# A nanobody against ADP-ribose pyrophosphatase

Our target is ADP-ribose pyrophosphatase from Cytophagales: MEKQVEVTVSAIIFNSKHEVLLCQSSKWNNQWVIPGGHVEYSEKLEDALKREVLEETGLNVRDISIASLQESIDSDSFHQPRHMLFIDYFCNTDEVDVQLNDEADRFEWVD

Our starting nanobody, numbered sequentially along its chain, is: DVQLVESGGGLVQPGGSLRLSCAASESIVYPNLSAWYRQGPGEQRELVAVILAGDLKKYADSVKGRFTISRDNAKNMVYLLMSNLRPEDTAVYYCNRGSDIPWGQGTQVTVSS

The two are predicted to dock like this:
Amino acid sequence: MEKQVEVTVSAIIFNSKHEVLLCQSSKWNNQWVIPGGHVEYSEKLEDALKREVLEETGLNVRDISIASLQESIDSDSFHQPRHMLFIDYFCNTDEVDVQLNDEADRFEWVD
Amino acid sequence: DVQLVESGGGLVQPGGSLRLSCAASESIVYPNLSAWYRQGPGEQRELVAVILAGDLKKYADSVKGRFTISRDNAKNMVYLLMSNLRPEDTAVYYCNRGSDIPWGQGTQVTVSS
């Protein structure tokens, strides 16, 4: 099996009130998170961000800009070693109607 | 395998200050969000503060202007500086660094005259 570098994108989504969207999932021990997911082969980073946000929240986003890039090289003893890039983006939405998929149970706009 | 350890709690008088610390037991894959929660007696765990990429910080209304979340990525630490403490801030405080990491034991903060 060939090892690969995994890339994820995550969205800090602002609404018109400058609130940020957080999502809460029972699958994640009721932690609050931001929407995101893996970038697929042959997919541009911004297209991945828009796809993941749309799938997870029903929102369309614009004004996408990089907030941070972090790299992790993990040799966790009971998991396969992983090399991951985490890219956070700032973005905006003009939409108000959030439609969660099965990744989260609740959402809040946080001031 | 990764465990979060909260520390820095204690008994303080109203108006006092404390700094809470959140350590991880080993290097972790950083989630894009680190947070502090608290749970008072008989209450649900509530979000208190969150820090996102670019040092974007958000706070519950009840603590705005009094609490400051911060982090030191080089030391793999997250902090909560609490000032002007009130009796209603009495709770067990928990940090969180991502969806894959179990809750720690928390650190007790008691504000009492």

Every structure and every effect on binding here is a computed estimate, untested by experiment.

## CDR3 and CDR2

We begin with p.Asn96Gln in CDR3, and predicted affinity goes up. The binder's Asn96 lies against target Gln31 and hydrogen-bonds to it. Glutamine keeps the packing but bonds to the backbone of target Trp32 instead, so its extra methylene probably brings a better partner within reach. This variant becomes the incumbent, the design we build on and compare against.

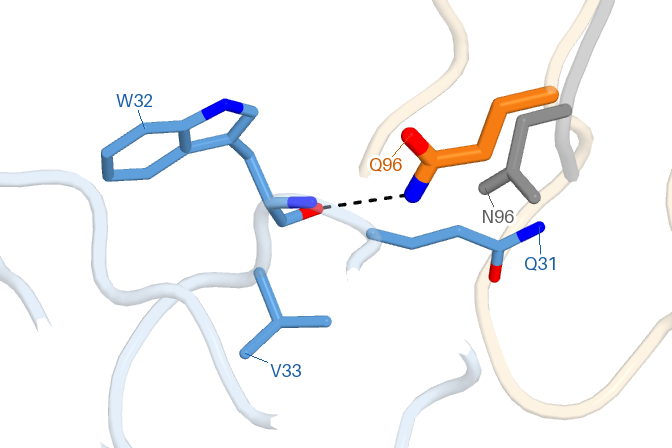
Here is p.Asn96Gln, with the old side chain gray, the new one orange, and target Gln31, Trp32 and Val33 blue. Dashes in these pictures mark polar contacts in a single prediction; the text counts only contacts that most of the models share.

The variant combining p.Gly54Gln and p.Asp100Gly has increased predicted affinity. In CDR2, Gly54 only grazes target Ala67, whereas glutamine bonds to its backbone and rests on target Phe90. In CDR3, position 100 trades packing on target Trp28 for hydrogen bonds from its own backbone to target Asn29 and Gln31. Either mutation could be responsible, and we keep both.

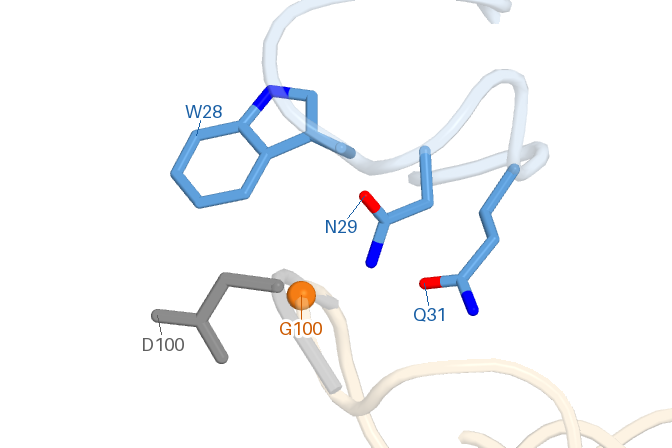
We see p.Asp100Gly beside target Trp28, Asn29 and Gln31.

## Across the three loops

If the binder is given p.Tyr30Arg and p.Pro102Arg, we expect it to bind about the same. Tyr30 in CDR1 leans on target Phe86, while arginine finds no steady partner. Position 102 only brushes target Asn29 either way. The contacts don't explain why the lost packing is tolerated, and the incumbent stays.

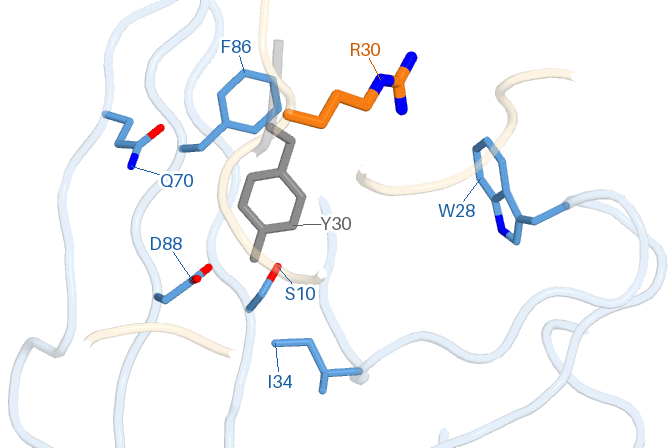
This is p.Tyr30Arg with target Gln70, Phe86 and Asp88.

The modeled complex suggests that p.Leu56Lys greatly loosens binding. This CDR2 leucine sits against target Phe14, but lysine lies on target Phe90 instead, and binder residues 30, 32 and 100 lose contacts too. A charged side chain is probably a poor substitute for leucine on this aromatic patch, so leucine remains.

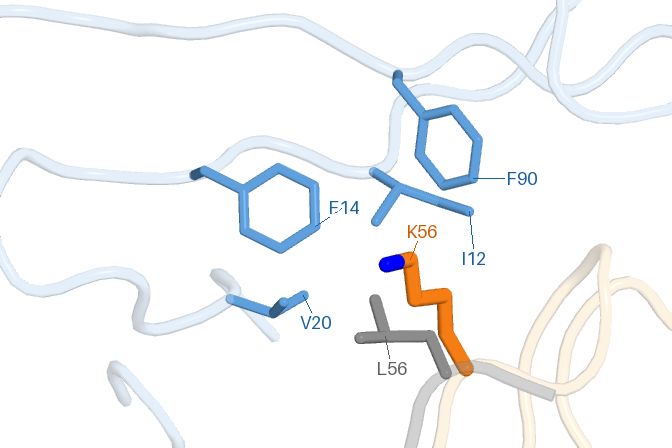
Target Ile12, Phe14, Val20 and Phe90 surround p.Leu56Lys.

With p.Ala53Pro and p.Lys58Arg, the binder is predicted to bind much as before. Ala53 touches target Ala67, and proline adds target Ile12, Ser68 and Asp88. Arg58 keeps lysine's packing and its bond to the backbone of target His18, adding a bond to the backbone of target Val110. Contacts lost at binder Asn32 and Gly100 may offset these gains. Neither mutation is kept.

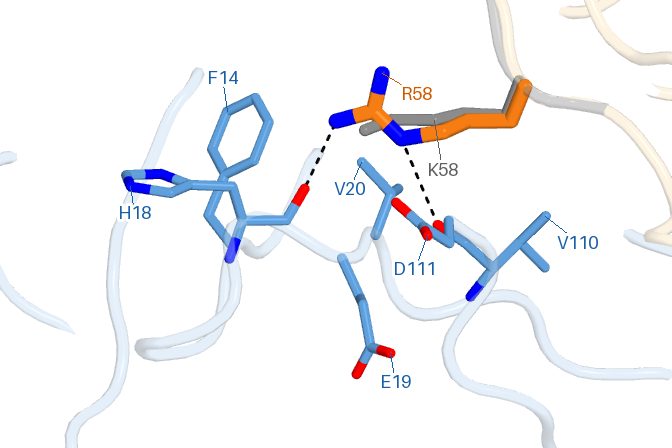
Here p.Lys58Arg appears with target His18, Val20, Val110 and Asp111.

Now p.Tyr59Phe: computed binding holds steady. Either ring scarcely reaches target Asp111, which suggests that the hydroxyl matters little. Binder Asn32 gains a hydrogen bond to target Asp88 without evident benefit, and the incumbent stands.

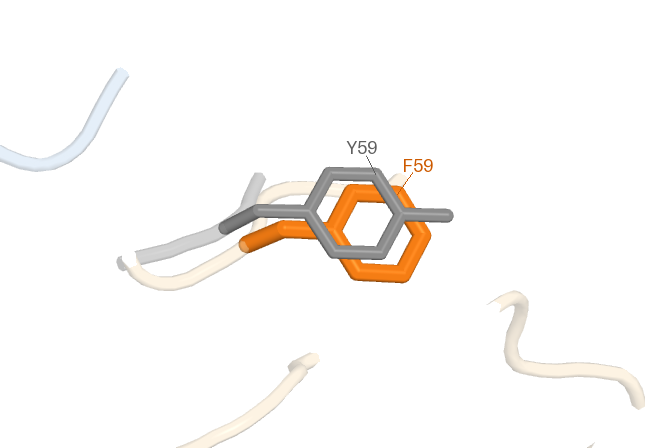
This is p.Tyr59Phe, with no target residue near enough to draw.

For p.Tyr30Lys, predicted affinity is flat. The ring's contact with target Phe86 disappears, and lysine merely skims target Gln70. As with arginine, the tyrosine looks dispensable in this incumbent, but replacing it gains nothing, so it stays.

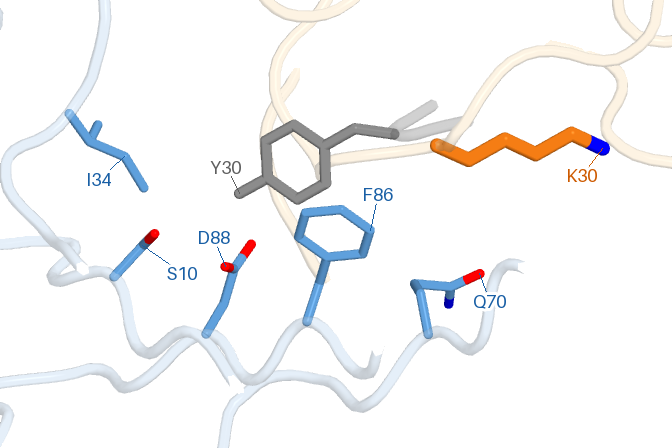
We see p.Tyr30Lys near target Gln70, Phe86 and Asp88.

## CDR2 and the target's strands

The p.Leu56Pro variant's predicted affinity decreases sharply. Like lysine, proline leaves target Phe14 for Phe90, and binder Ala53 also slips off target Ala67. Proline is uncharged, so charge cannot explain both results, and the lost Phe14 contact is a plausible common cause. We set this variant aside.

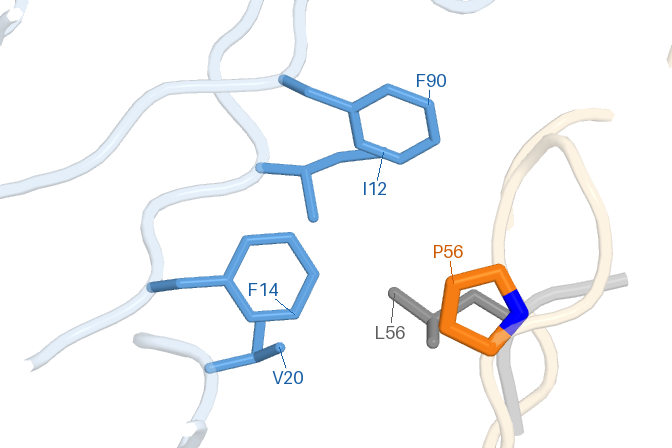
Here is p.Leu56Pro among target Ile12, Phe14, Val20 and Phe90.

Given p.Leu56Asn and p.Tyr59Asn, the binder is expected to bind worse. Polar Asn56 hardly meets target Phe14 or Phe90, and position 59 loses its faint touch on target Asp111. This fits a need for nonpolar packing at 56, though the two effects aren't separated. Neither mutation goes forward.

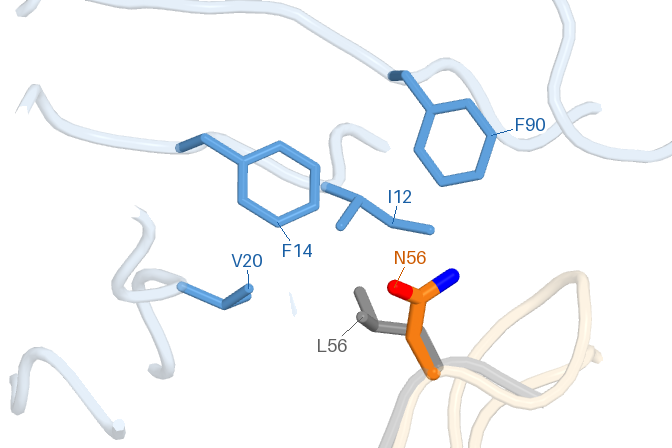
This view shows p.Leu56Asn with target Phe14 and Phe90.

The modeled complex suggests that p.Pro31Val with p.Ala53Pro tightens binding. Pro31 in CDR1 barely reaches target Gln70, while Val31 bonds to it through its own backbone, perhaps because valine has the amide hydrogen that proline lacks. Pro53 again spreads across target Ile12, Ala67, Ser68 and Asp88, and binder Asn32 shifts from target Gln70 to Ile34. Pro53 made no difference alongside Arg58, but neither of these mutations is tested alone, so the pair shares the credit and joins the incumbent.

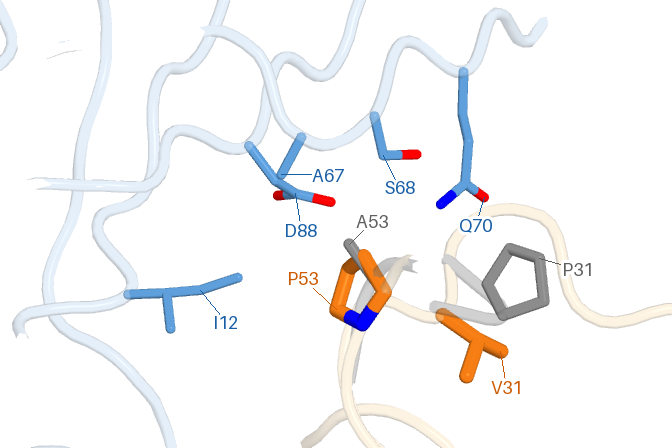
We see p.Pro31Val and p.Ala53Pro with target Ile12, Ala67, Ser68, Gln70 and Asp88.

Carrying p.Val31Leu and p.Leu56Ala, the binder is predicted to bind less readily. Leu31 preserves the backbone bond to target Gln70, but Ala56 lets go of target Phe14 and finds nothing else. Alanine is probably too short, although Leu31 may also contribute. Both are dropped.

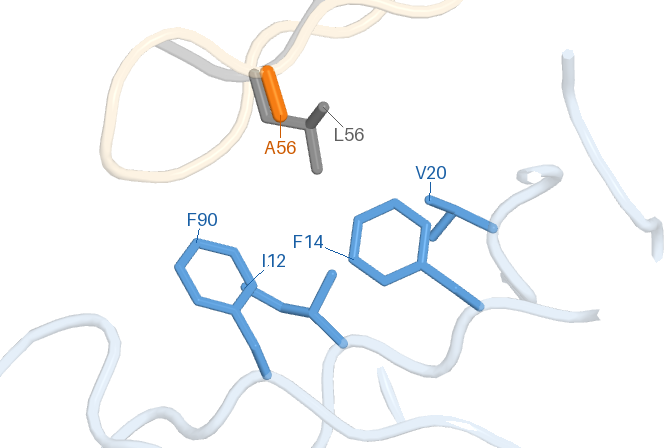
Here p.Leu56Ala is drawn with target Ile12, Phe14, Val20 and Phe90.

## CDR2 and CDR3 at the target's strands and loop

Next, p.Pro53Phe with p.Gly100Trp: modeled binding deteriorates greatly. Phe53 touches the same target residues as proline. Trp100 lies on target Trp28 but gives up the backbone bonds to target Asn29 and Gln31, and binder Val31 loses its bond to target Gln70. Bulk at either position may displace the loops, and we keep neither.

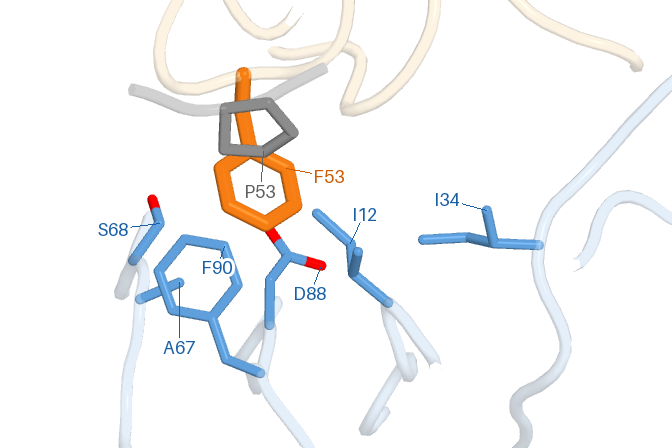
This is p.Pro53Phe beside target Ile12, Ala67, Ser68 and Asp88.

With the reversions p.Gln54Gly and p.Gln96Asn, predicted affinity goes far down. Gly54 loses the bond to target Ala67's backbone and the packing on target Phe90, while binder Pro53 comes away from target Ala67 and Ser68. Asn96 bonds to target Gln31 again, in place of the Trp32 backbone. The glutamines' reach seems useful, and both stay.

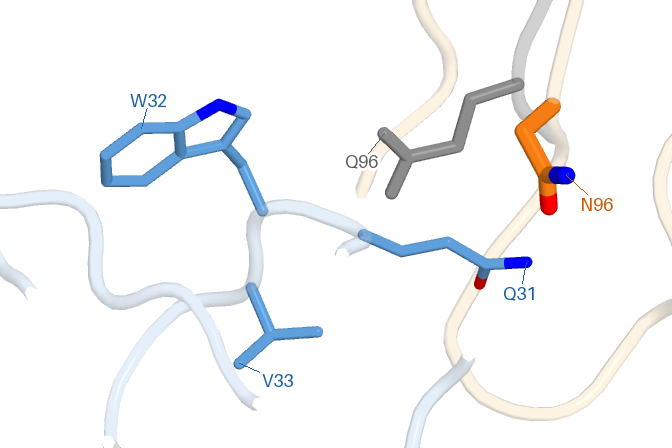
We see p.Gln96Asn with target Gln31, Trp32 and Val33.

The variant with p.Gln96Asn and p.Ser99Pro has decreased predicted affinity. Pro99 keeps serine's contact with target Trp28 and adds target Val33. However, Asn96 again misses the target's Trp32 backbone, and binder Gly100 loses its backbone bonds. The added packing apparently cannot compensate, so the incumbent remains.

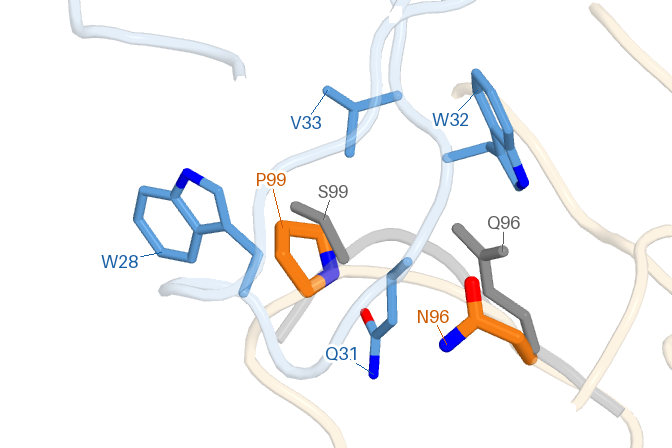
Here are p.Gln96Asn and p.Ser99Pro with target Trp28, Gln31, Trp32 and Val33.

## CDR1 and its neighbors

If the binder is given p.Asn32Arg, we expect it to bind worse. Asn32 rests on target Ile34. Arginine instead hydrogen-bonds to target Thr8, lies against target Ser10, Phe86 and Asp88, and forms a salt bridge with that aspartate. These gains don't explain the result, though binder Tyr30 does lose its packing on target Asp88. We retain asparagine.

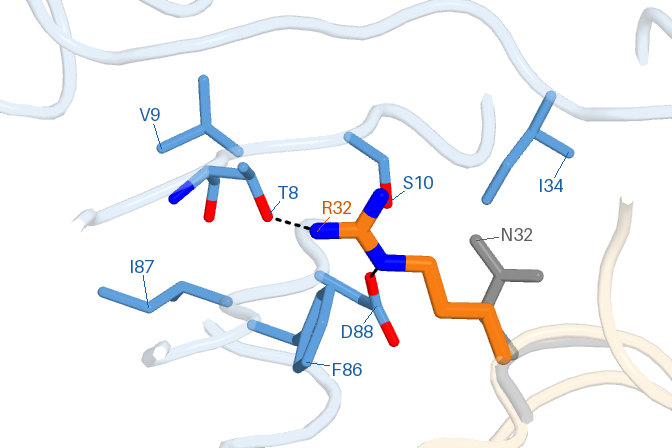
This view shows p.Asn32Arg with target Thr8, Ser10, Ile34, Phe86 and Asp88.

The modeled complex suggests that p.Val29Ser with p.Leu56Ile leaves binding about unchanged. Position 29 only skirts target Gln70 and Ser72 either way. Isoleucine holds on to target Phe14 and adds target Phe90, which supports the idea that the Phe14 contact matters. With no gain, the incumbent stays.

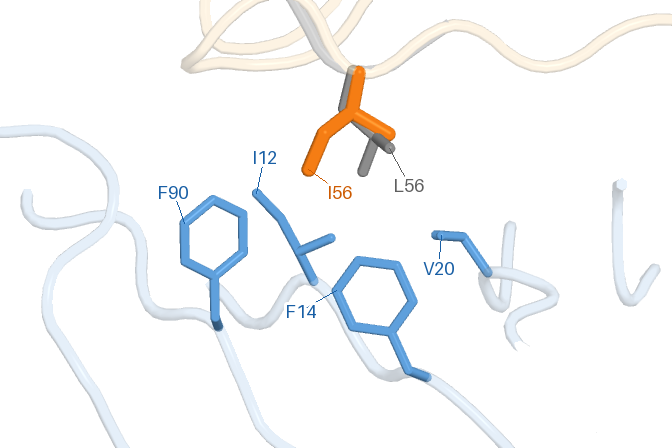
Target Ile12, Phe14, Val20 and Phe90 frame p.Leu56Ile.

With p.Val31Leu and p.Asn32Leu, the binder is predicted to bind less readily. Leu31 keeps the backbone bond to target Gln70. Leu32 keeps the contact with target Ile34 and adds target Asp88, which binder Pro53 no longer touches. As with arginine, a larger residue at 32 may crowd its neighbors, but Leu31 could share the blame. Neither is adopted.

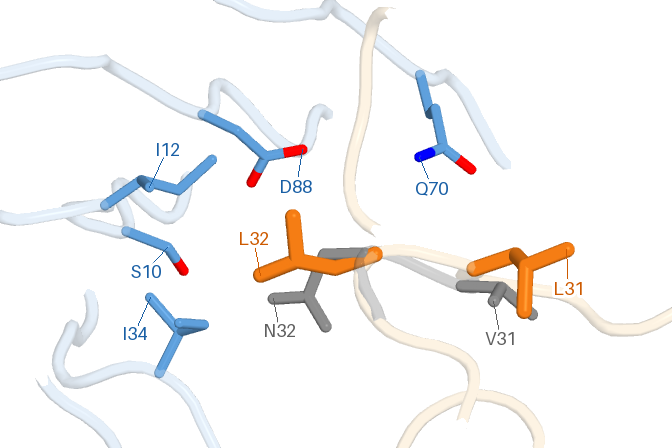
We see p.Val31Leu and p.Asn32Leu with target Ile34, Gln70 and Asp88.

## The whole interface

The best design overall carries p.Pro31Val, p.Ala53Pro, p.Gly54Gln, p.Asn96Gln and p.Asp100Gly. It is predicted to bind far better than the starting nanobody, and its interface is modeled with confidence.

Its sequence is: DVQLVESGGGLVQPGGSLRLSCAASESIVYVNLSAWYRQGPGEQRELVAVILPQDLKKYADSVKGRFTISRDNAKNMVYLLMSNLRPEDTAVYYCQRGSGIPWGQGTQVTVSS

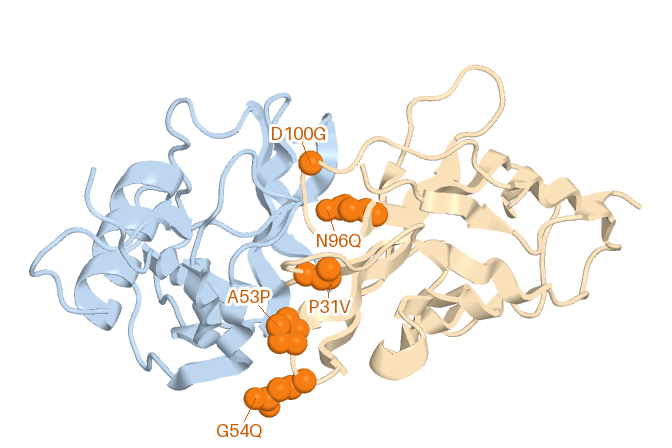
The whole complex shows the target in pale blue and the binder in pale orange, with mutated side chains as orange spheres.

So what does this target want? In CDR2, the predictions favor a branched, nonpolar residue at 56, leucine or isoleucine, against target Phe14. They also favor glutamines that reach the target's backbone, from 96 to Trp32 and from 54 to Ala67, although only Gln96 shows its benefit alone.

Paired mutations support proline at 53 against the target's strands, valine at 31 with its backbone bonded to target Gln70, and glycine at 100 with its backbone bonded to target Asn29 and Gln31. Around these, contacts persist from the start: binder Tyr37 and Leu47 on target Trp32, binder Trp103 on target Gln31, and binder Lys58 and Lys64 at target Asp111.

The predictions disfavor lysine or proline at 56 and arginine at 32. From paired mutations, they also caution against small or polar residues at 56, leucine at 31 or 32, and large aromatics at 53 and 100 together. Extra contacts alone do not reliably improve predicted binding, especially when they displace existing ones.